The target is a lipocalin-like protein from Christiangramia, possibly just one domain of it: MKKLIILFLFLSTNITAQELTGTWNVTSYEDEIVYYNQTTDSIYYKDESRKTEAENFRKMFEMMILPVTYTFKDNNEYEMLHPMLAEIKGTYEIDRNNNYVILSEKNTMNDTLPFSMSNEILYLRMKMEEGFMKIGLKK

The starting binder was this nanobody: QVQLVESGGGLVQPGRSLRLSCAASGYISLLRIMAWYRQAPGKQRELVASILGAEITNYADSVKGRFTISRDNGKNTVYLQMNSLKPEDTAVYYCNVIKSGYWGQGTQVTVSS

The two are predicted to dock like this:
């Protein structure tokens, strides 16, 4: 019984560096308050009492986050490019055992991001003490 | 738990400059937006400037061209350079990590002749 469960969990969590390599565009955003899908231009409020807060953040996300592309290169470099504003560059590492991508910029502290892949959509999550932020990305 | 401490406020004459600092007690992810807000007496708190990573910035229309937000991730510090200050910039200025409960205590900026 335990061996079979362990095998299924192991098979369901693997992603390769080749699957990550490429340029990804933001298609969705999710936090504890709202889900927003750019492709369908749809929005779902998970907490209606905080709708105004979510709408104020949506304008900021549409301006600052949604236009950003994420490029992971085969030489362990990454970049985030905002076509109107600026570019961020650094290096990345994949932790296959925990499904983390680890981002570094200018030898500062590492930024560890849980990730998953479903239906050719890459999900990056920021684990926080309270709440979360998750973006969906597609090539 | 991340703590935020604002400093650099004060009383200045119109047309002068101030630089606000916000020191964080811990690392804030480069994928997080940090922001400056301000609140004048009897008014709602308003967004002044925001920054994603080190260089993706946005500003309220009332401060564009006068204020500059910057971030030094090596020191966990966000700055607000405020030039050409006007009386209508008088407010308590707060820094915040967007989508968190992390707020500072605020720093008073008063622009008066």
């Amino acid at each position: 019984m335990k061996k079979l469960i362990i095998l299924f969990l192991f098979l369901s969590t693997n992603i390769t560096a080749q699957e990550l390599t490429g340029t990804w565009n933001v298609t969705s955003y999710e936090d504890e308050i709202v889900y927003y899908n750019q492709t369908t231009d749809s929005i779902y409020y998970k907490d209606e009492s905080r709708k105004t807060e979510a709408e104020n953040f949506r304008k900021m996300f549409e301006m600052m986050i949604l236009p950003v592309t994420y490029t992971f290169k085969d030489n362990n470099e990454y970049e985030m490019l905002h076509p109107m504003l600026a570019e961020i560059k650094g290096t990345y590492e994949i932790d296959r055992n925990n499904n983390y991508v680890i981002l570094s910029e200018k030898n500062t502290m590492n930024d560890t991001l849980p990730f998953s892949m479903s239906n050719e959509i890459l999900y990056l999550r920021m684990k926080m003490e309270e709440g979360f932020m998750k973006i969906g990305l597609k090539k | 738990q991340v703590q935020l401490v604002e400093s650099g406020g004060g009383l200045v004459q119109p047309g002068r400059s101030l630089r606000l600092s916000c020191a964080a007690s811990g690392y804030i992810s480069l994928l997080r937006i940090m922001a400056w807000y301000r609140q004048a007496p009897g008014k709602q708190r308003e967004l002044v400037a925001s920054i994603l990573g080190a260089e993706i910035t946005n500003y309220a229309d009332s401060v564009k061209g006068r204020f500059t937000i910057s971030r030094d991730n090596g020191k966990n510090t966000v700055y607000l350079q405020m030039n050409s200050l006007k009386p209508e910039d008088t407010a308590v200025y707060y820094c915040n990590v967007i989508k968190s409960g992390y707020w500072g205590q605020g720093t008073q900026v008063t622009v008066s002749s």

The site combined a greasy helical stretch of the target (F57, M60, M64, I65) with strand residues such as Y70, M80, L113 and M126, and had the acidic D31, E105 and D111 around it. The nanobody met it with all three binding loops, CDR1, CDR2 and CDR3. Residues are numbered sequentially along each chain, not by an antibody scheme.

Nothing was tested at the bench, so all structures and effects on binding here are model predictions. Each mutant was built on the running best and compared with it.

## Mutant 1: S50M

S50M, in CDR2, left predicted affinity essentially unchanged. The serine had rested against the target's M64, and methionine reached M60 as well. However, the binder's framework residue L47 lost its own contact with M60, so the longer side chain may simply have traded one contact for another. The starting design remained the running best.

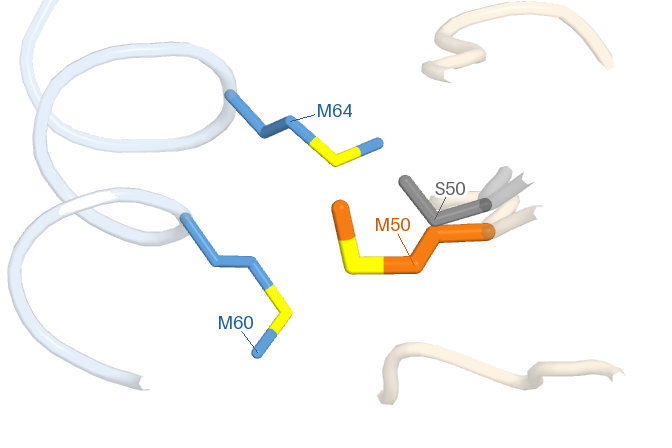
S50M beside the target's M60 and M64, with the old side chain in gray, the new one in orange and target residues in blue. Dashes in these pictures mark polar contacts in a single prediction; the discussion ignores those that don't recur across predictions.

## Mutant 2: R32K

With R32K in CDR1, predicted affinity fell. The arginine had lain against the target's M126 and M128, and the model could not place the lysine mutant reliably. Lysine keeps the charge, so arginine's extra reach or broad, flat tip may be what mattered. The mutation was dropped.

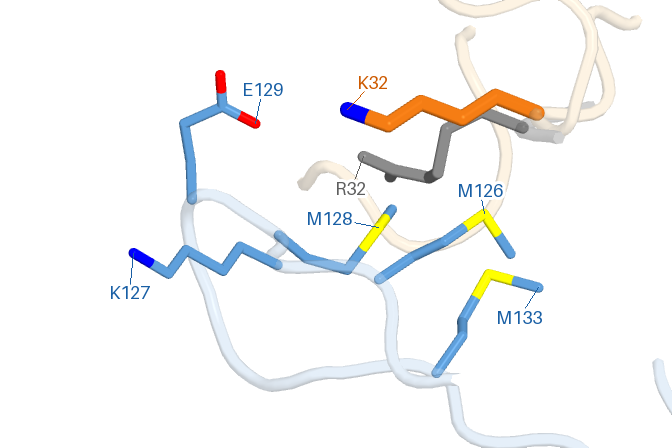
R32K with the target's M126, M128 and E129.

## Mutant 3: L31I

L31I, also in CDR1, underperformed in silico and was discarded. Leucine had nestled among the target's Y70, M80, L113 and M126, while the mutant's position on the target was uncertain. Isoleucine is just as greasy but branches closer to the backbone, which suggests that this pocket selects for shape too.

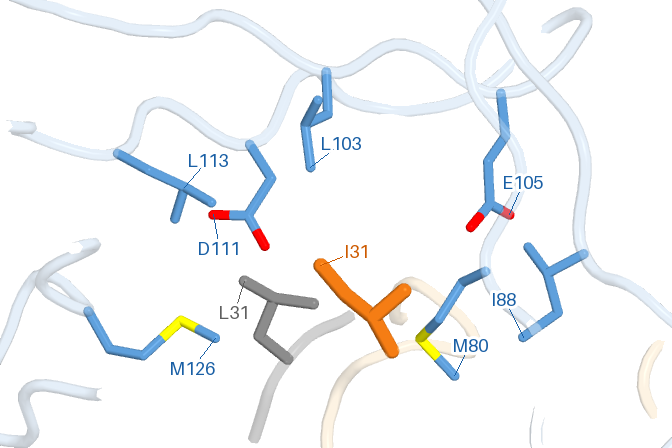
L31I among the target's M80, L113 and M126.

## Mutant 4: S50A, G53S and T57R

The CDR2 combination of S50A, G53S and T57R ranked better and became the running best. Alanine touched the target's M60 in addition to M64. Where glycine had only grazed the target's I88, S53 formed a hydrogen bond to its E105. Position 57 stayed marginal, with threonine brushing the target's M64 and L85 and arginine only L85. Nonpolar packing and a new hydrogen bond are both plausible gains, but no single mutation can take the credit.

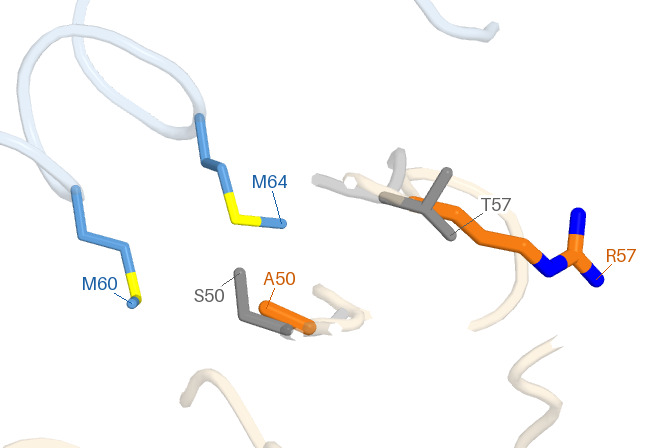
S50A and T57R, shown with the target's M60 and M64.

## Mutant 5: L30Y

L30Y in CDR1 was expected to hurt binding. Leucine had packed against the target's E105 and D111, with a backbone hydrogen bond to D111. Tyrosine kept all of that and added hydrogen bonds to the target's T108 and the backbone of its M109. These contacts do not explain the setback, a reminder that a busier interface need not rank higher. Leucine stayed.

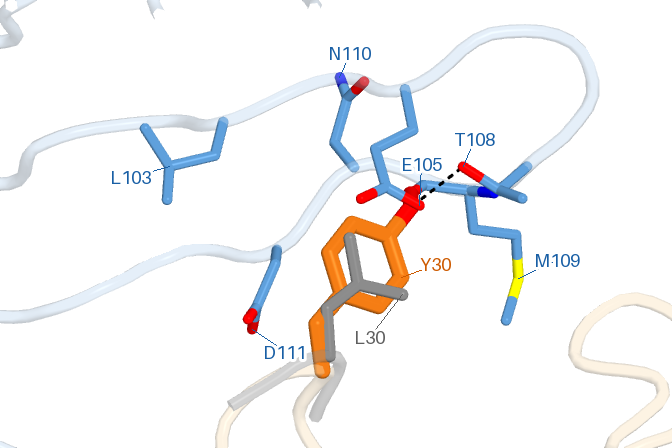
L30Y near the target's E105, T108, M109 and D111.

## Mutant 6: S29K

Predicted affinity dropped sharply with S29K, and this CDR1 mutation was rejected. Serine had formed a hydrogen bond to the target's D111. A lysine might seem a natural partner for aspartate, but the model found no dependable arrangement for the complex. The spot may require a small side chain that bonds at short range.

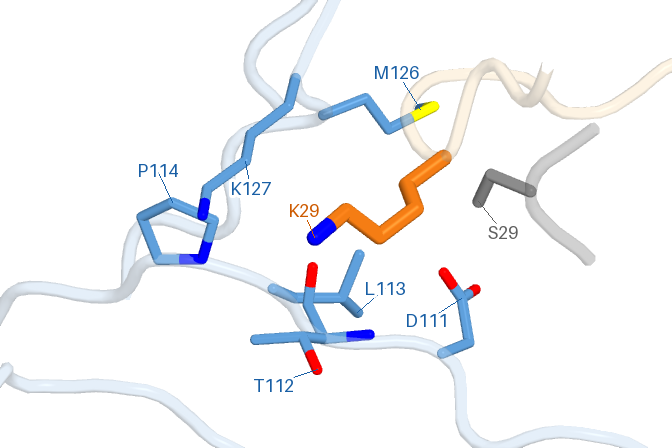
S29K laid onto the earlier design's pose, near the target's D111 and L113.

## Mutant 7: L31F, A50T and I51H

Together, L31F in CDR1 and A50T and I51H in CDR2 ranked far worse, and none was kept. Previously, L31 had occupied the pocket by the target's Y70 and M80, A50 had met its M60 and M64, and I51 had only skimmed M64. The mutant gave no trustworthy structure. Phenylalanine might crowd the pocket, in keeping with L31I, but either more polar CDR2 residue could also be responsible.

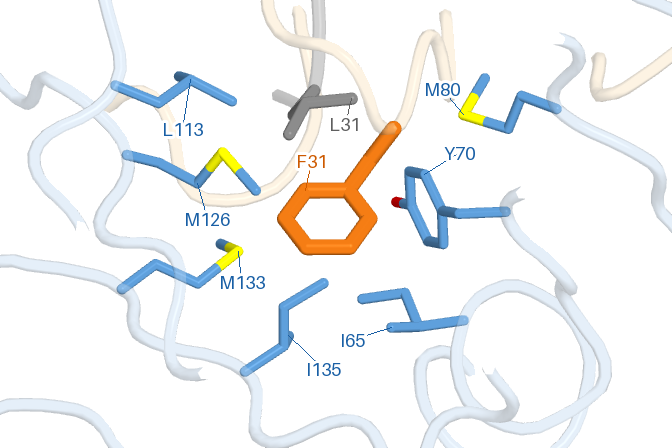
L31F with the target's Y70, M80, L113 and M126.

## Mutant 8: R57G

R57G in CDR2 raised predicted affinity and gave a new running best. Arginine had hardly touched the target's L85, and glycine made only glancing contact with L85 and M64. The gains appeared elsewhere: the binder's L52 picked up the target's M80, I56 picked up A86, and Y102 picked up E129. Shedding a bulky side chain or freeing the backbone may have let the nanobody settle more closely.

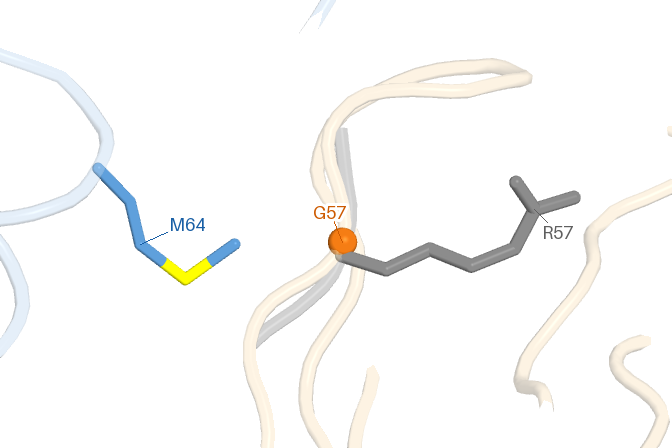
R57G near the target's M64.

## Mutant 9: Y27H, A50W and L52A

Combining Y27H in CDR1 with A50W and L52A in CDR2 was expected to hurt badly. Y27 had leaned on the target's M109 and D111, A50 on its M60 and M64, and L52 on its M64 and M80. No convincing complex emerged. Tryptophan may have been too large, or the smaller residues at 27 and 52 may have given up useful packing. All three were set aside.

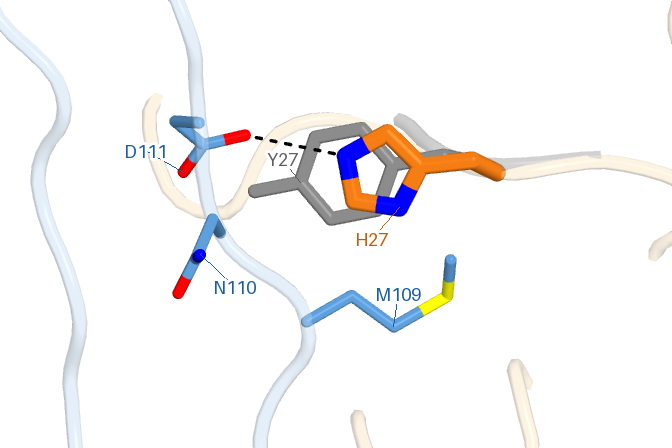
Y27H beside the target's M109, N110 and D111.

## Mutant 10: I33E, I98F and Y102K

A mutant carrying I33E in CDR1 and I98F and Y102K in CDR3 underperformed by a wide margin in silico. The binder's I33 had contacted the target's M60, M64 and I65, while I98 met F57 and Y102 met E129. Afterward, the binding mode was unresolved. Putting a charge against that greasy helix is an obvious suspect, though it was not tried alone. The running best was unchanged.

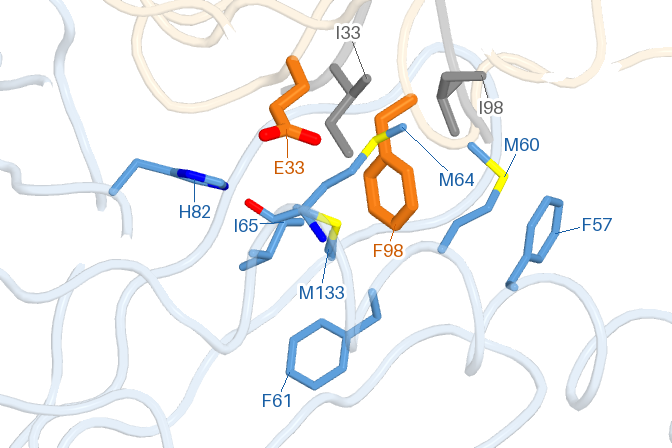
I98F and I33E with the target's F57, M60, M64 and I65.

## Mutant 11: L52R

On its own, L52R in CDR2 caused a steep fall in predicted affinity. Leucine had sat against the target's M64 and M80, and the arginine mutant could not be positioned with confidence. Methionines offer a buried charge little compensation for the water it loses, so this position probably needs to stay nonpolar. Leucine was retained.

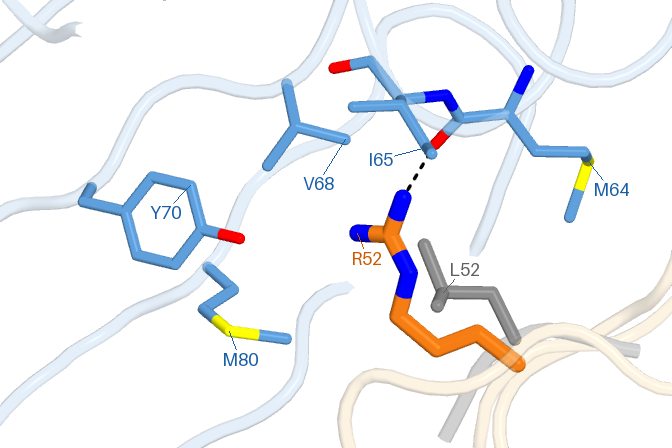
L52R near the target's M64, Y70 and M80.

## Mutant 12: K99L

K99L in CDR3 ranked much worse and was not carried forward. Lysine had packed against the target's D31, F57 and M133 and formed salt bridges with its D31 and E32, although it also lay near the target's positively charged R50. The leucine mutant had no reliable placement. Leucine can pack but cannot pair with acids, so the salt bridges likely outweighed the nearby repulsion.

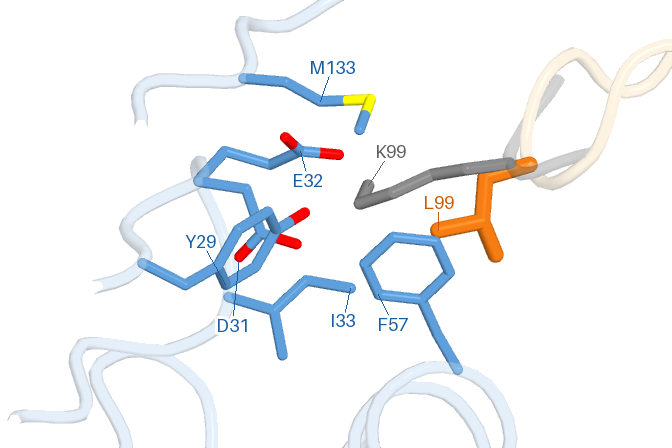
K99L laid onto the earlier design's pose, with the target's D31, E32, F57 and M133.

## Mutant 13: A50V

Predicted affinity rose with A50V, and this CDR2 mutant took over as the running best. Valine touched the same target residues as alanine, M60 and M64. Elsewhere, the binder's N58 gained contact with the target's L85, its L47 lost M60, and its K99 was no longer close to the target's R50. Since the longer methionine had brought no benefit on the starting design, a compact nonpolar side chain may fit this space best.

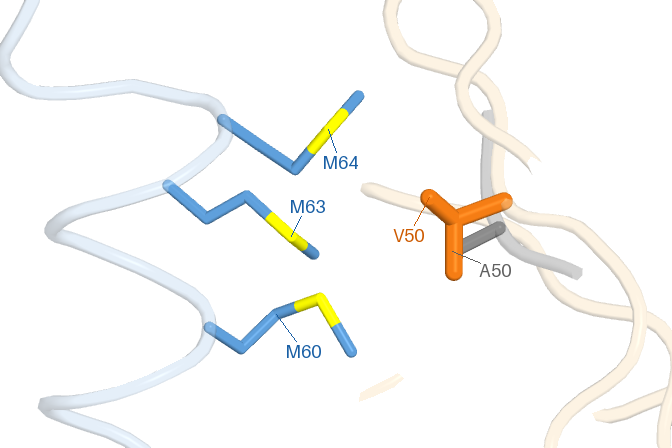
A50V beside the target's M60, M63 and M64.

## Mutant 14: S29F, I33Y and N58S

S29F and I33Y in CDR1, made with N58S in CDR2, lowered predicted affinity greatly and were abandoned. The binder's S29 had bonded to the target's D111, its I33 had packed against M60, M64 and I65, and its N58 against M64 and L85. The new contacts could not be established. Phenylalanine cannot replace serine's hydrogen bond and tyrosine might crowd the helix, but the effects cannot be separated.

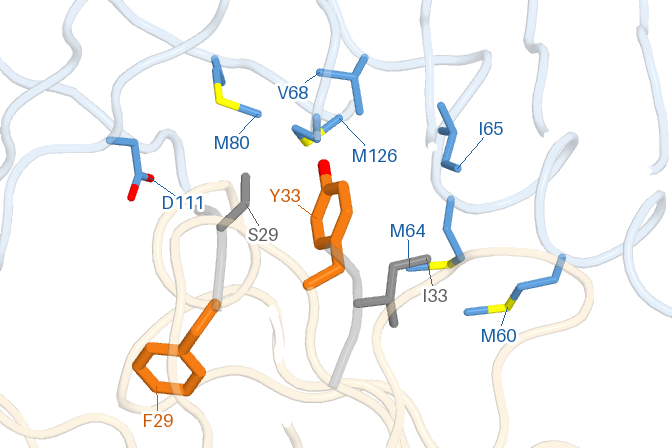
I33Y and S29F with the target's M60, M64, I65 and D111.

## Mutant 15: S29T

S29T in CDR1 underperformed severely in silico, so serine stayed. Threonine retains the hydroxyl that had bonded to the target's D111, yet the model could not settle on a complex. Its extra methyl group may clash or disturb the loop. Alongside the lysine and phenylalanine mutants, this points to very little room at position 29.

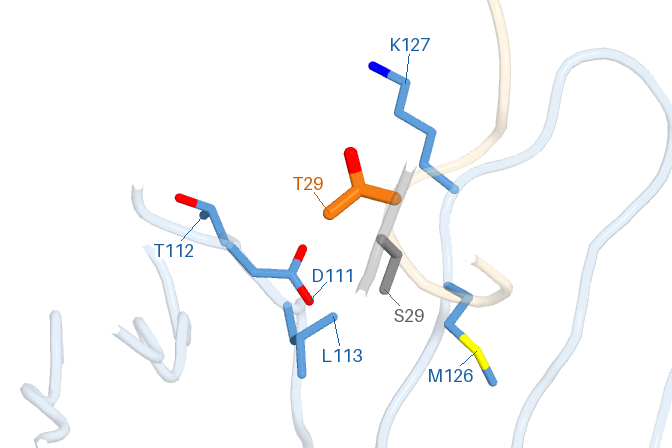
S29T laid onto the earlier design's pose, near the target's D111, T112 and L113.

## Mutant 16: Y102N

Y102N in CDR3 ranked about level with the running best and was not adopted. Tyrosine had rested on the target's E129, whereas asparagine made no consistent contact, and the binder's K99 lost its salt bridge to the target's E32. Both interactions appear dispensable here.

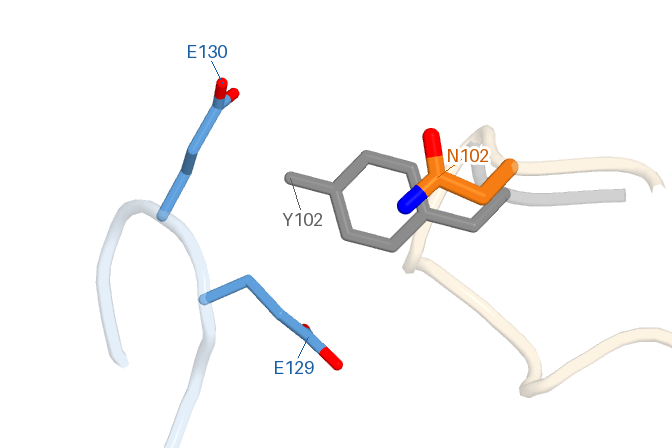
Y102N near the target's E129 and E130.

## What the target wants

The best design overall was mutant 13, which ranked far better than the start and had a confidently predicted interface: QVQLVESGGGLVQPGRSLRLSCAASGYISLLRIMAWYRQAPGKQRELVAVILSAEIGNYADSVKGRFTISRDNGKNTVYLQMNSLKPEDTAVYYCNVIKSGYWGQGTQVTVSS

Its net mutations were S50V, G53S and T57G, all in CDR2. In its modelled complex, the target's E105 bonded to the binder's framework N73, leaving the role of S53 uncertain.

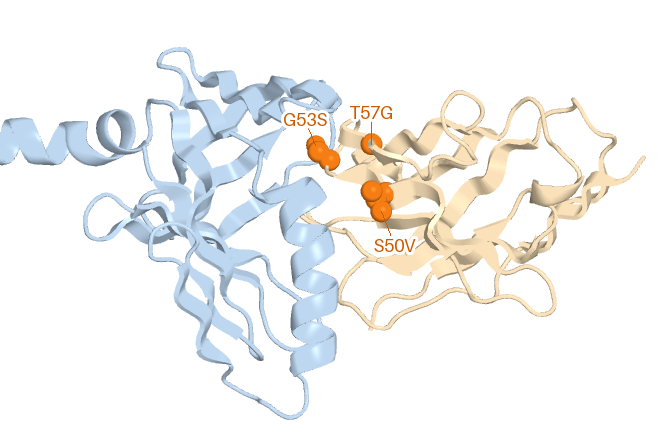
The final complex, with the target in pale blue, the binder in pale orange and side chains that differ from the start as orange spheres.

The predictions favor a nonpolar center with closely matched shapes. On the binder, that means leucine at 31 for the target's Y70, M80, L113 and M126 pocket, leucine at 52 against M64 and M80, and valine at 50 against M60 and M64. The binder's I33, I56 and I98 extend this surface, though none was varied alone. Glycine was preferred to arginine at 57.

Around that center, they favor serine at binder position 29 for the target's D111, leucine at 30, arginine at 32 by the target's M128 and E129, and lysine at 99 for the acidic patch at D31. They argue against anything larger than serine at 29, tyrosine at 30, arginine among the methionines at 52, and removing the charge at 99. Even the conservative swaps S29T, L31I and R32K were predicted to weaken binding, so CDR1 appears to leave little freedom.